# Designing an antibody Fv against a Parcubacteria general stress protein

The target is a general stress protein from the Parcubacteria group, possibly a single domain: MSLFKKTTHLSEILEKSENNTVTIFKYSDDCNTSSKLADDIENKIRERKINPVIYMVTVQTEPVLSKKIEEWFQIKHETPQIIQIQNGKVIYTAHHKEIYVEKFLI

The starting Fv has these heavy and light chains: VH: EVQLVESGGGLVQPGGSLRLSCAASGFTTSGYGTHWVRQAPGKGLEWVASIFLYTGSTYYADSVKGRFTISADTSKNTAYLQMNSLRAEDTAVYYCARPGGPYSPYSFAYWGQGTLVTVSS VL: DIQMTQSPSSLSASVGDRVTITCRASQSNIYFLAWYQQKPGKAPKLLIYSVDSLQSGVPSRFSGSRSGTDFTLTISSLQPEDFATYYCQQIDPFSPITFGQGTKVEIK

Structure prediction before any mutation:
Amino acid sequence: MSLFKKTTHLSEILEKSENNTVTIFKYSDDCNTSSKLADDIENKIRERKINPVIYMVTVQTEPVLSKKIEEWFQIKHETPQIIQIQNGKVIYTAHHKEIYVEKFLI
Amino acid sequence: EVQLVESGGGLVQPGGSLRLSCAASGFTTSGYGTHWVRQAPGKGLEWVASIFLYTGSTYYADSVKGRFTISADTSKNTAYLQMNSLRAEDTAVYYCARPGGPYSPYSFAYWGQGTLVTVSS
Amino acid sequence: DIQMTQSPSSLSASVGDRVTITCRASQSNIYFLAWYQQKPGKAPKLLIYSVDSLQSGVPSRFSGSRSGTDFTLTISSLQPEDFATYYCQQIDPFSPITFGQGTKVEIK
């Protein structure tokens, strides 16, 4: 079972954030850094035995959702990118080498 | 210090055209979306159009689709609403609006004072 | 499309009264509901964003809440400057922005 959720609806992500800290993980199939970050996240989840809510948004397969996230939050699109929200509000964001898994997986 | 200023309103006959401008100043980024909201005399608020600068995407209310065009010149921090084939029901005060930041998307913290468009024979 | 049914359309109240205005959404998946105050001849002013978050500079007598598809603006103790028309606003990420029809709050 994948540790990452998938959706085509930003409204689902926002609804989930009402009762959870929700992480949006923008991913690219063509990006080695995205793949490595996905592995690091999964390893940390299993190692720490935590159950975070993470939505993976793959830019090749969910381009409309990826575009809508950029428009909605007004955060320039990057991959890999982390956008973390609570109650529909951004509490953390980072992209590329600025991403530290320790900062958003608690 | 943050301001939005609309201009270009006036009296026009049905079938005519007007171009509205929304000049922005004091914003720390030009990447936020800009929205037009109108209010007919004695009526409520109606969203008209939106433009998002990072994507260039534009969106329109069904009542104006095909007649109005929203655009922006990021070098001038100005958005425009080109209104063609105007009708009497387009008579309204037109406001431009922007959200306050990434934490309150589509909640319009900033509004201009509005520009009146009157479409009358 | 998401419809917002705002009620009442008008009300009369005295200074010091508790005032409650309701917007009912036609769908249950609403996240960003805002409340605006508008005085005659002026642009709307944002009061509440994200259902219950108070905009900077807005008095604490204003509050927002939600129960299911019903969203409520409450003014705990009405002041003379609160005499205005109030609008709710929602946006779904894939739907048009919609406003409620407005509630006019009059003194007495």
């Amino acid at each position: 079972m994948s540790l990452f959720k998938k959706t085509t609806h930003l409204s689902e992500i926002l609804e989930k954030s009402e009762n959870n800290t929700v992480t949006i993980f923008k991913y690219s199939d063509d990006c080695n850094t995205s793949s490595k970050l996905a592995d690091d996240i999964e390893n940390k989840i299993r190692e720490r035995k935590i159950n975070p809510v993470i939505y993976m948004v793959t830019v090749q397969t969910e381009p409309v959702l990826s575009k809508k996230i950029e428009e909605w939050f007004q955060i320039k699109h990057e991959t890999p990118q982390i956008i973390q929200i609570q109650n529909g509000k951004v509490i953390y964001t980072a992209h590329h080498k600025e991403i530290y898994v320790e900062k958003f997986l608690i | 210090e943050v301001q939005l200023v609309e201009s270009g309103g006036g009296l026009v006959q049905p079938g005519g055209s007007l171009r509205l401008s929304c000049a922005a100043s004091g914003f720390t980024t030009s990447g936020y979306g800009t929205h037009w909201v109108r209010q007919a005399p004695g009526k409520g608020l109606e969203w008209v159009a939106s433009i998002f600068l990072y994507t260039g995407s534009t969106y329109y209310a069904d009542s104006v689709k095909g007649r109005f065009t929203i655009s922006a010149d990021t070098s001038k921090n100005t958005a425009y609403l080109q209104m063609n084939s105007l009708r009497a029901e387009d008579t309204a005060v037109y406001y431009c609006a922007r959200p306050g930041g990434p934490y309150s998307p589509y909640s319009f913290a900033y509004w201009g004072q509005g520009t009146l468009v009157t479409v009358s024979s | 499309d998401i419809q917002m049914t705002q009620s009442p359309s008008s009300l009369s109240a005295s200074v010091g009264d508790r005032v409650t205005i309701t917007c009912r959404a036609s769908q249950s998946n609403i996240y960003f509901l805002a409340w605006y105050q508008q005085k005659p001849g002026k642009a709307p002013k944002l009061l509440i964003y994200s259902v219950d978050s108070l905009q900077s500079g807005v008095p604490s007598r204003f509050s927002g809440s939600r129960s299911g598809t019903d969203f409520t603006l409450t003014i705990s103790s009405l002041q003379p400057e609160d005499f205005a028309t109030y609008y709710c606003q929602q946006i779904d990420p894939f739907s048009p922005i919609t406003f409620g029809q407005g509630t006019k709050v009059e003194i007495k």

The site spans target helix residues from L10 to E18 and K67 to F73, the loop at Q74 to K76, and a patch around K89. Binder residues are labelled heavy or light and numbered sequentially along each chain. Every structure and binding outcome here is predicted, not measured. Each variant is compared with the parent sequence, the best design so far.

## Heavy S57Y + light Y49R

Problem: Is this variant a better binder than the parent sequence?

Solution: No, it is predicted to be poorer and is dropped. Heavy S57 hydrogen-bonds to target E71, while light Y49 has no steady contact. The variant cannot be placed reliably, and neither mutation can be blamed alone.

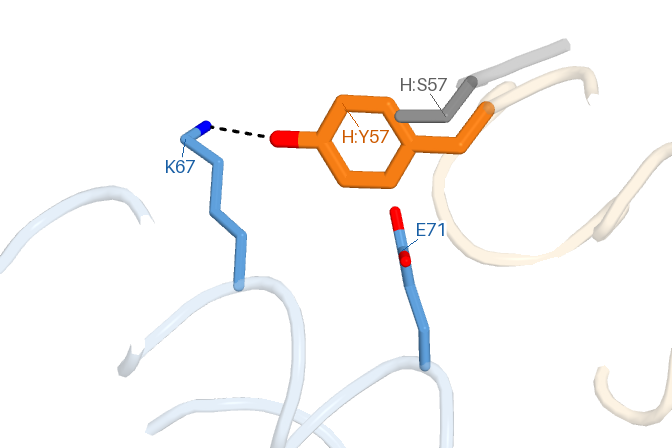
Heavy S57Y beside target K67 and E71, with the old side chain gray, the new one orange and target residues blue. In every panel, a dashed line is a polar contact in that particular model; the discussion ignores those that don't recur across predictions.

## Heavy Y106F

Problem: After this mutation, does the Fv attach better?

Solution: Yes, it is predicted to attach better, and the mutation is kept. Both rings pack against target W72 from CDR-H3. Removing the hydroxyl may spare the cost of burying a polar group beside tryptophan.

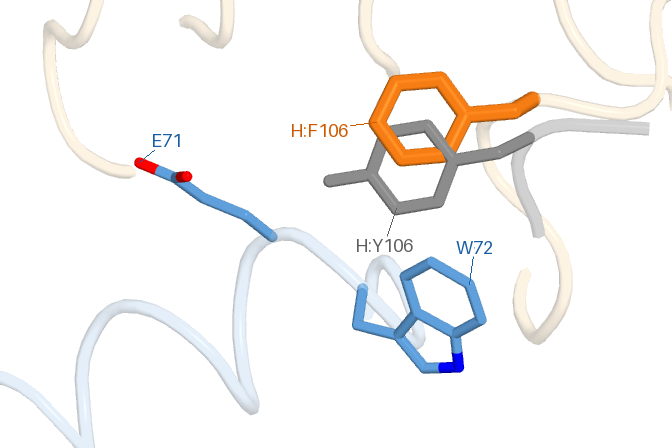
Heavy Y106F with target E71 and W72.

## Light P93M + F94S

Problem: Is binding preserved, improved or reduced?

Solution: Predicted binding is greatly reduced, so the parent sequence stays. In CDR-L3, light P93 rests on target L10, L14 and W72, and light F94 on L10 and S11. The variant has no dependable pose. Losing proline's rigidity could contribute, but the mutations are not separated.

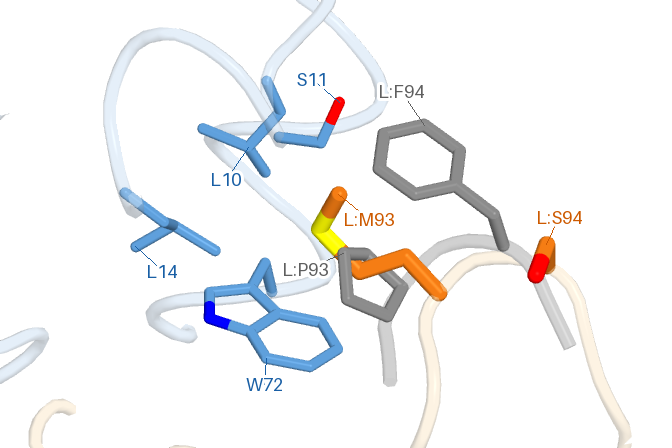
Light P93M + F94S with target L10, S11, L14 and W72.

## Light S53D

Problem: Does this mutation favour or disfavour binding?

Solution: It disfavours modelled binding and is discarded. Light S53, in CDR-L2, hydrogen-bonds to target K89. Aspartate could in principle pair with lysine, but no trustworthy pose emerges, so complementary charge alone seems insufficient.

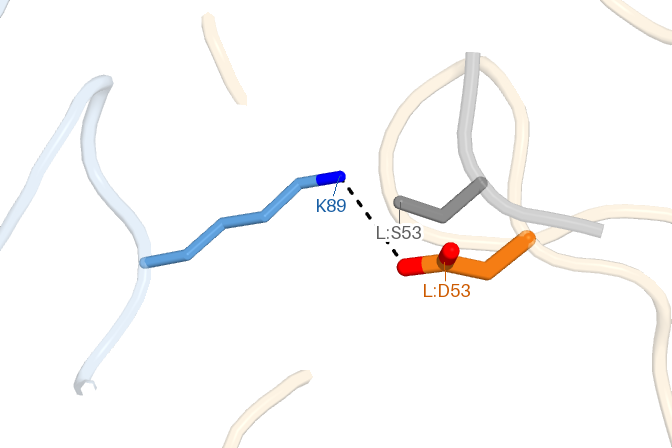
Light S53D with target K89.

## Heavy Y103W + light D92V

Problem: Does this pair weaken or strengthen binding?

Solution: It sharply weakens predicted binding and is rejected. Heavy Y103 packs on target I75 and V90 and makes a backbone-to-backbone hydrogen bond with F73; light D92 only grazes target W72. The variant's placement is uncertain, and either mutation could be responsible.

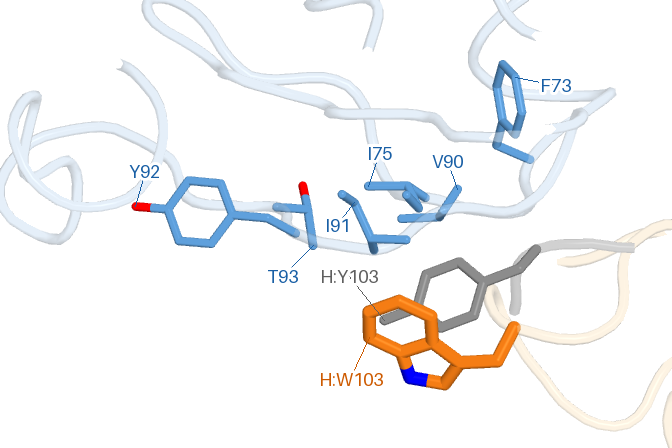
Heavy Y103W with target F73, I75, V90, I91, Y92 and T93.

## Heavy Y59R

Problem: Does this mutation make a better binder?

Solution: No, the prediction is poorer, and tyrosine stays. Heavy Y59, in CDR-H2, both packs against and hydrogen-bonds to target E71. Arginine yields no convincing pose, suggesting that an opposite charge cannot replace the ring and hydroxyl.

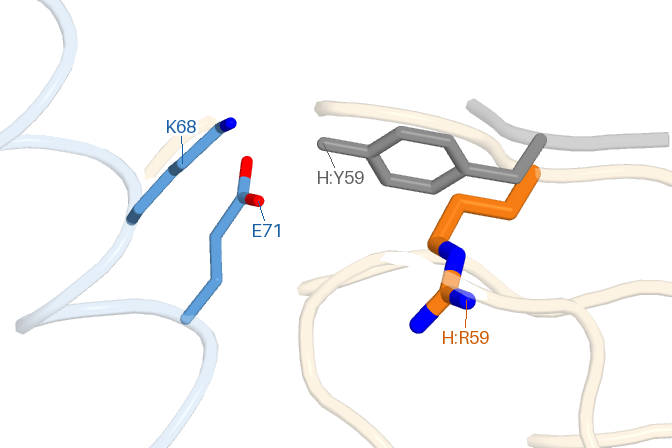
Heavy Y59R with target K68 and E71.

## Light S53E + F94E

Problem: Does the Fv attach better with these mutations?

Solution: Yes, modelled attachment improves, and both are carried forward. Light E53 replaces serine's hydrogen bond to target K89 with packing and a salt bridge, perhaps reaching where the shorter aspartate cannot. Light E94 trades phenylalanine's packing on target L10 for hydrogen bonds to the L10 and S11 backbone and to S11 itself, while still packing on S11. Light P93 also gains contact with target S11. Neither mutation earns the credit alone.

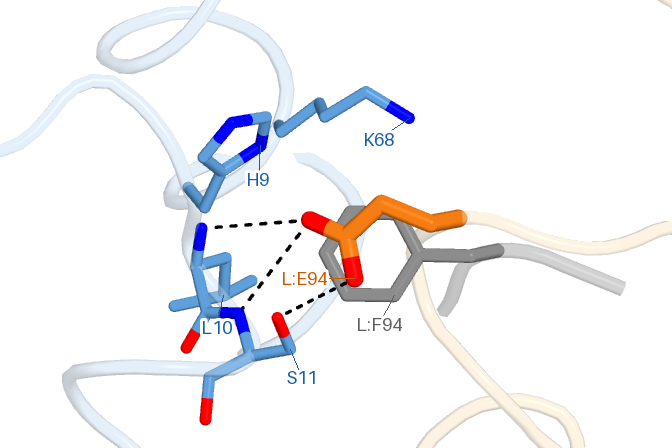
Light F94E with target H9, L10, S11 and K68.

## Light Y31F

Problem: Is binding preserved, improved or reduced by this mutation?

Solution: Predicted binding is improved, giving a new parent sequence. This CDR-L1 ring shifts from target E15 and E18 to L14 and E18, and leucine plausibly suits the less polar phenylalanine. Light F32 gains packing on target K89 as light E53 loses it, and light E94 gives up two of its hydrogen bonds.

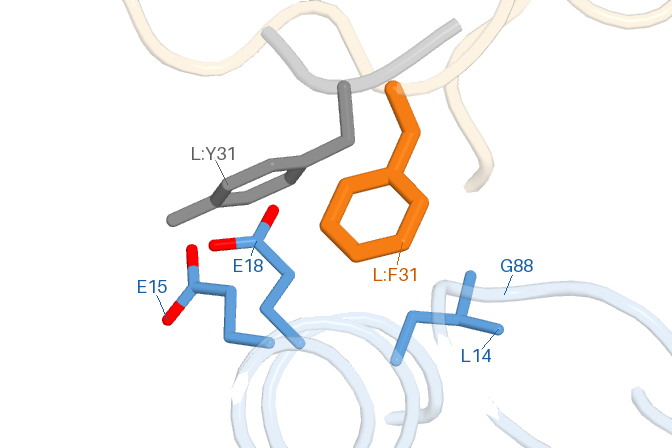
Light Y31F with target L14, E15, E18 and G88.

## Light I91L

Problem: Is this mutation favourable or unfavourable for binding?

Solution: Neither, in the prediction, so it is not adopted. Isoleucine and leucine are similarly sized and hydrophobic, and both pack on target W72 from CDR-L3.

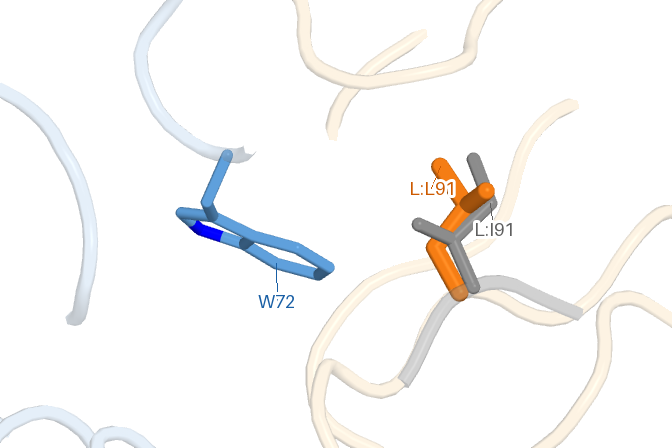
Light I91L with target W72.

## Heavy F52E + P105A

Problem: Do these mutations weaken or strengthen binding?

Solution: They weaken computed binding and are dropped. Heavy E52 keeps phenylalanine's contact with target E71 and adds a hydrogen bond to Q74. Heavy A105 keeps proline's contact with target W72 and also reaches Q74. However, heavy T55 loses target E70, and heavy P99 loses target Q74. Repulsion between glutamates or a looser CDR-H3 might outweigh the gains.

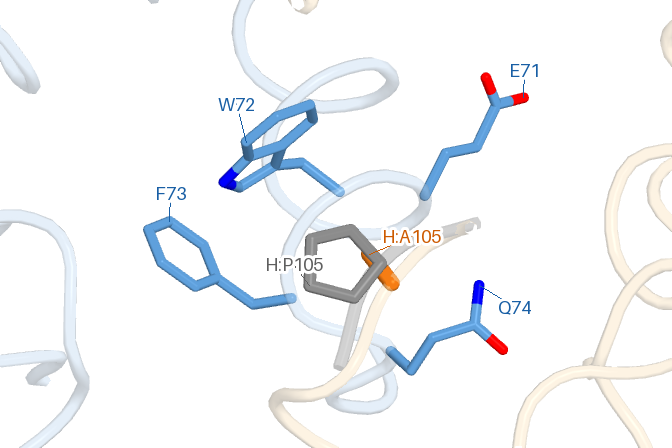
Heavy P105A with target E71, W72, F73 and Q74.

## Heavy Y54H

Problem: Is the histidine version a better binder?

Solution: No, the two are predicted to be on par, and tyrosine remains. In CDR-H2, histidine packs on target E70, which tyrosine only brushes, but the closer contact brings no evident benefit.

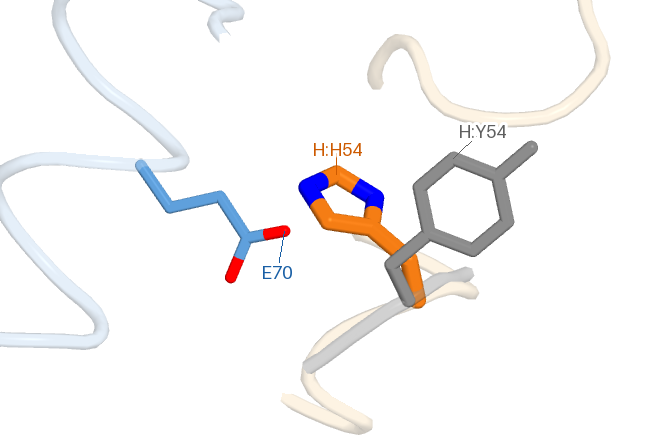
Heavy Y54H with target E70.

## Light P93N

Problem: Does the Fv attach better after this change?

Solution: No, it is expected to attach less well, so proline stays. Asparagine retains packing on target L10, S11 and W72 and hydrogen-bonds to the S11 backbone, but loses L14 and the backbone hydrogen bond with K68. Light F32 also loses target K89, and light E94 its packing on target S11. Proline's rigid, nonpolar ring probably fits this patch better.

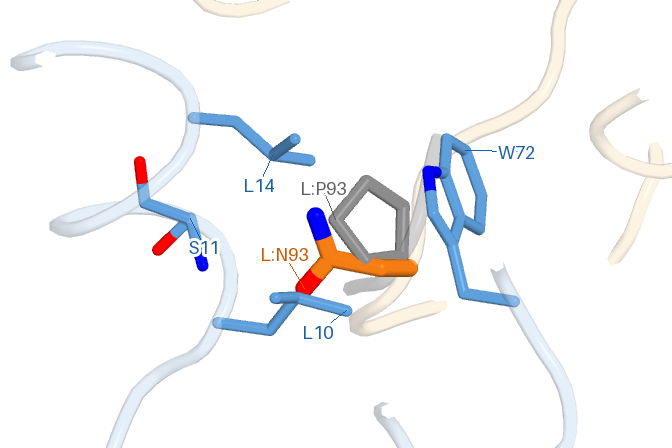
Light P93N with target L10, S11, L14 and W72.

## Heavy Y59E

Problem: Does this mutation preserve, improve or reduce binding?

Solution: It reduces predicted binding and is rejected. Tyrosine's packing and hydrogen bond with target E71 give way to a like charge nearby. Since arginine also fares worse, losing tyrosine probably matters beyond any repulsion.

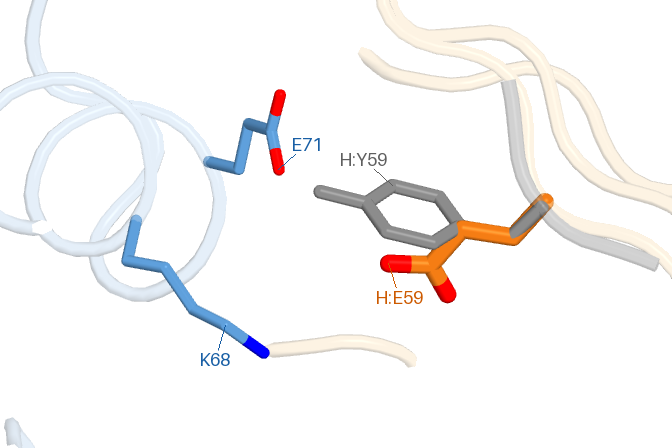
Heavy Y59E with target K68 and E71.

## Light I91L + D92S

Problem: Does this pair favour or disfavour binding?

Solution: It favours predicted binding, and both mutations are kept. Light 91 still packs on target W72, and light 92 still only skims it. Light I91L alone is neutral, which points to D92S, by itself or together with leucine. The contacts do not explain the gain.

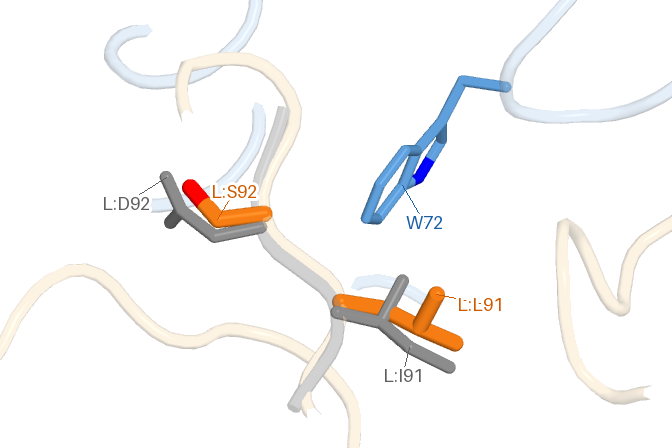
Light I91L + D92S with target W72.

## Heavy Y54H on the updated parent sequence

Problem: Does histidine now weaken or strengthen binding?

Solution: Neither; modelled binding is steady, and the parent sequence stands. Here tyrosine packs on target K76, whereas histidine only grazes E70. That packing appears dispensable.

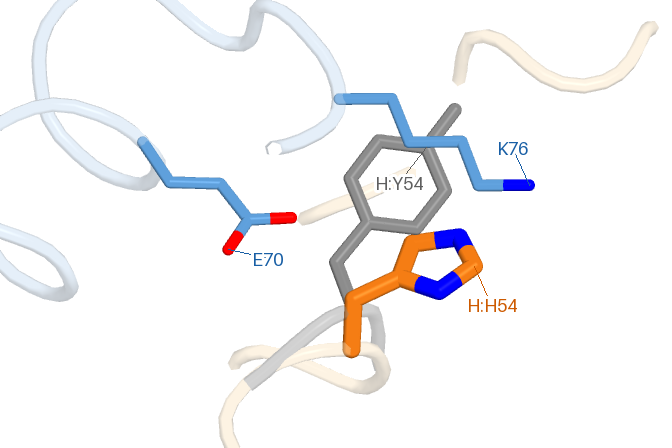
Heavy Y54H with target E70 and K76.

## Heavy G33L

Problem: Is this variant a better binder than its parent sequence?

Solution: No, it is predicted to be far poorer and is discarded. Both residues make only glancing contact with target Q74 from CDR-H1. Heavy P105 gains packing on target Q74, but heavy Y32 and P99 lose theirs, and heavy Y103 loses its backbone bond with target F73. Leucine's bulk probably displaces the neighbouring loops.

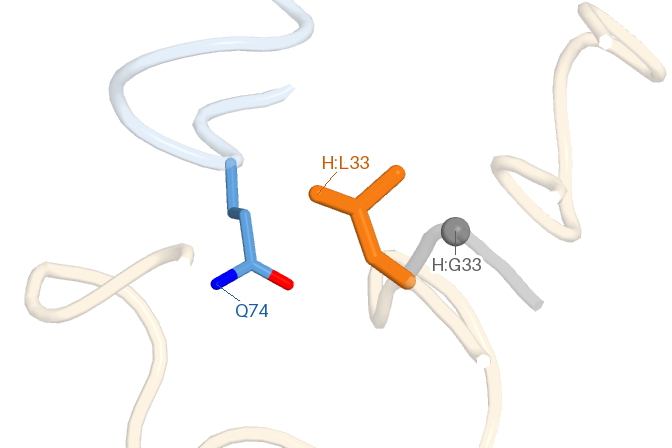
Heavy G33L with target Q74.

## The resulting design

The best design carries heavy Y106F and light Y31F + S53E + I91L + D92S + F94E. It is predicted to bind far better than the start, with moderate confidence in the interface.

Its sequence is: VH: EVQLVESGGGLVQPGGSLRLSCAASGFTTSGYGTHWVRQAPGKGLEWVASIFLYTGSTYYADSVKGRFTISADTSKNTAYLQMNSLRAEDTAVYYCARPGGPYSPFSFAYWGQGTLVTVSS VL: DIQMTQSPSSLSASVGDRVTITCRASQSNIFFLAWYQQKPGKAPKLLIYSVDELQSGVPSRFSGSRSGTDFTLTISSLQPEDFATYYCQQLSPESPITFGQGTKVEIK

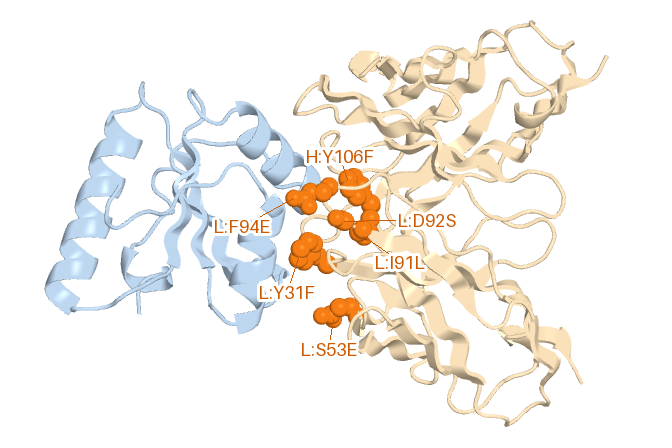
The whole final complex, with the target pale blue, the binder pale orange and side chains that differ from the start as orange spheres.

## What this target wants

The predictions favour nonpolar packing around target W72 and L14: phenylalanine at heavy 106 and light 31, proline at light 93, and leucine or isoleucine at light 91, with serine at light 92 beside the leucine. Target E71 is held by heavy F52, T55, S57 and Y59, combining packing with uncharged hydrogen-bond donors. Heavy Y103 anchors the stretch around target F73. Glutamates at light 53 and 94, favoured as a pair, meet target K89 and S11, while heavy 54 accepts tyrosine or histidine.

The predictions argue against bulk at heavy 33, either charge at heavy 59, aspartate at light 53 and replacing the proline at light 93.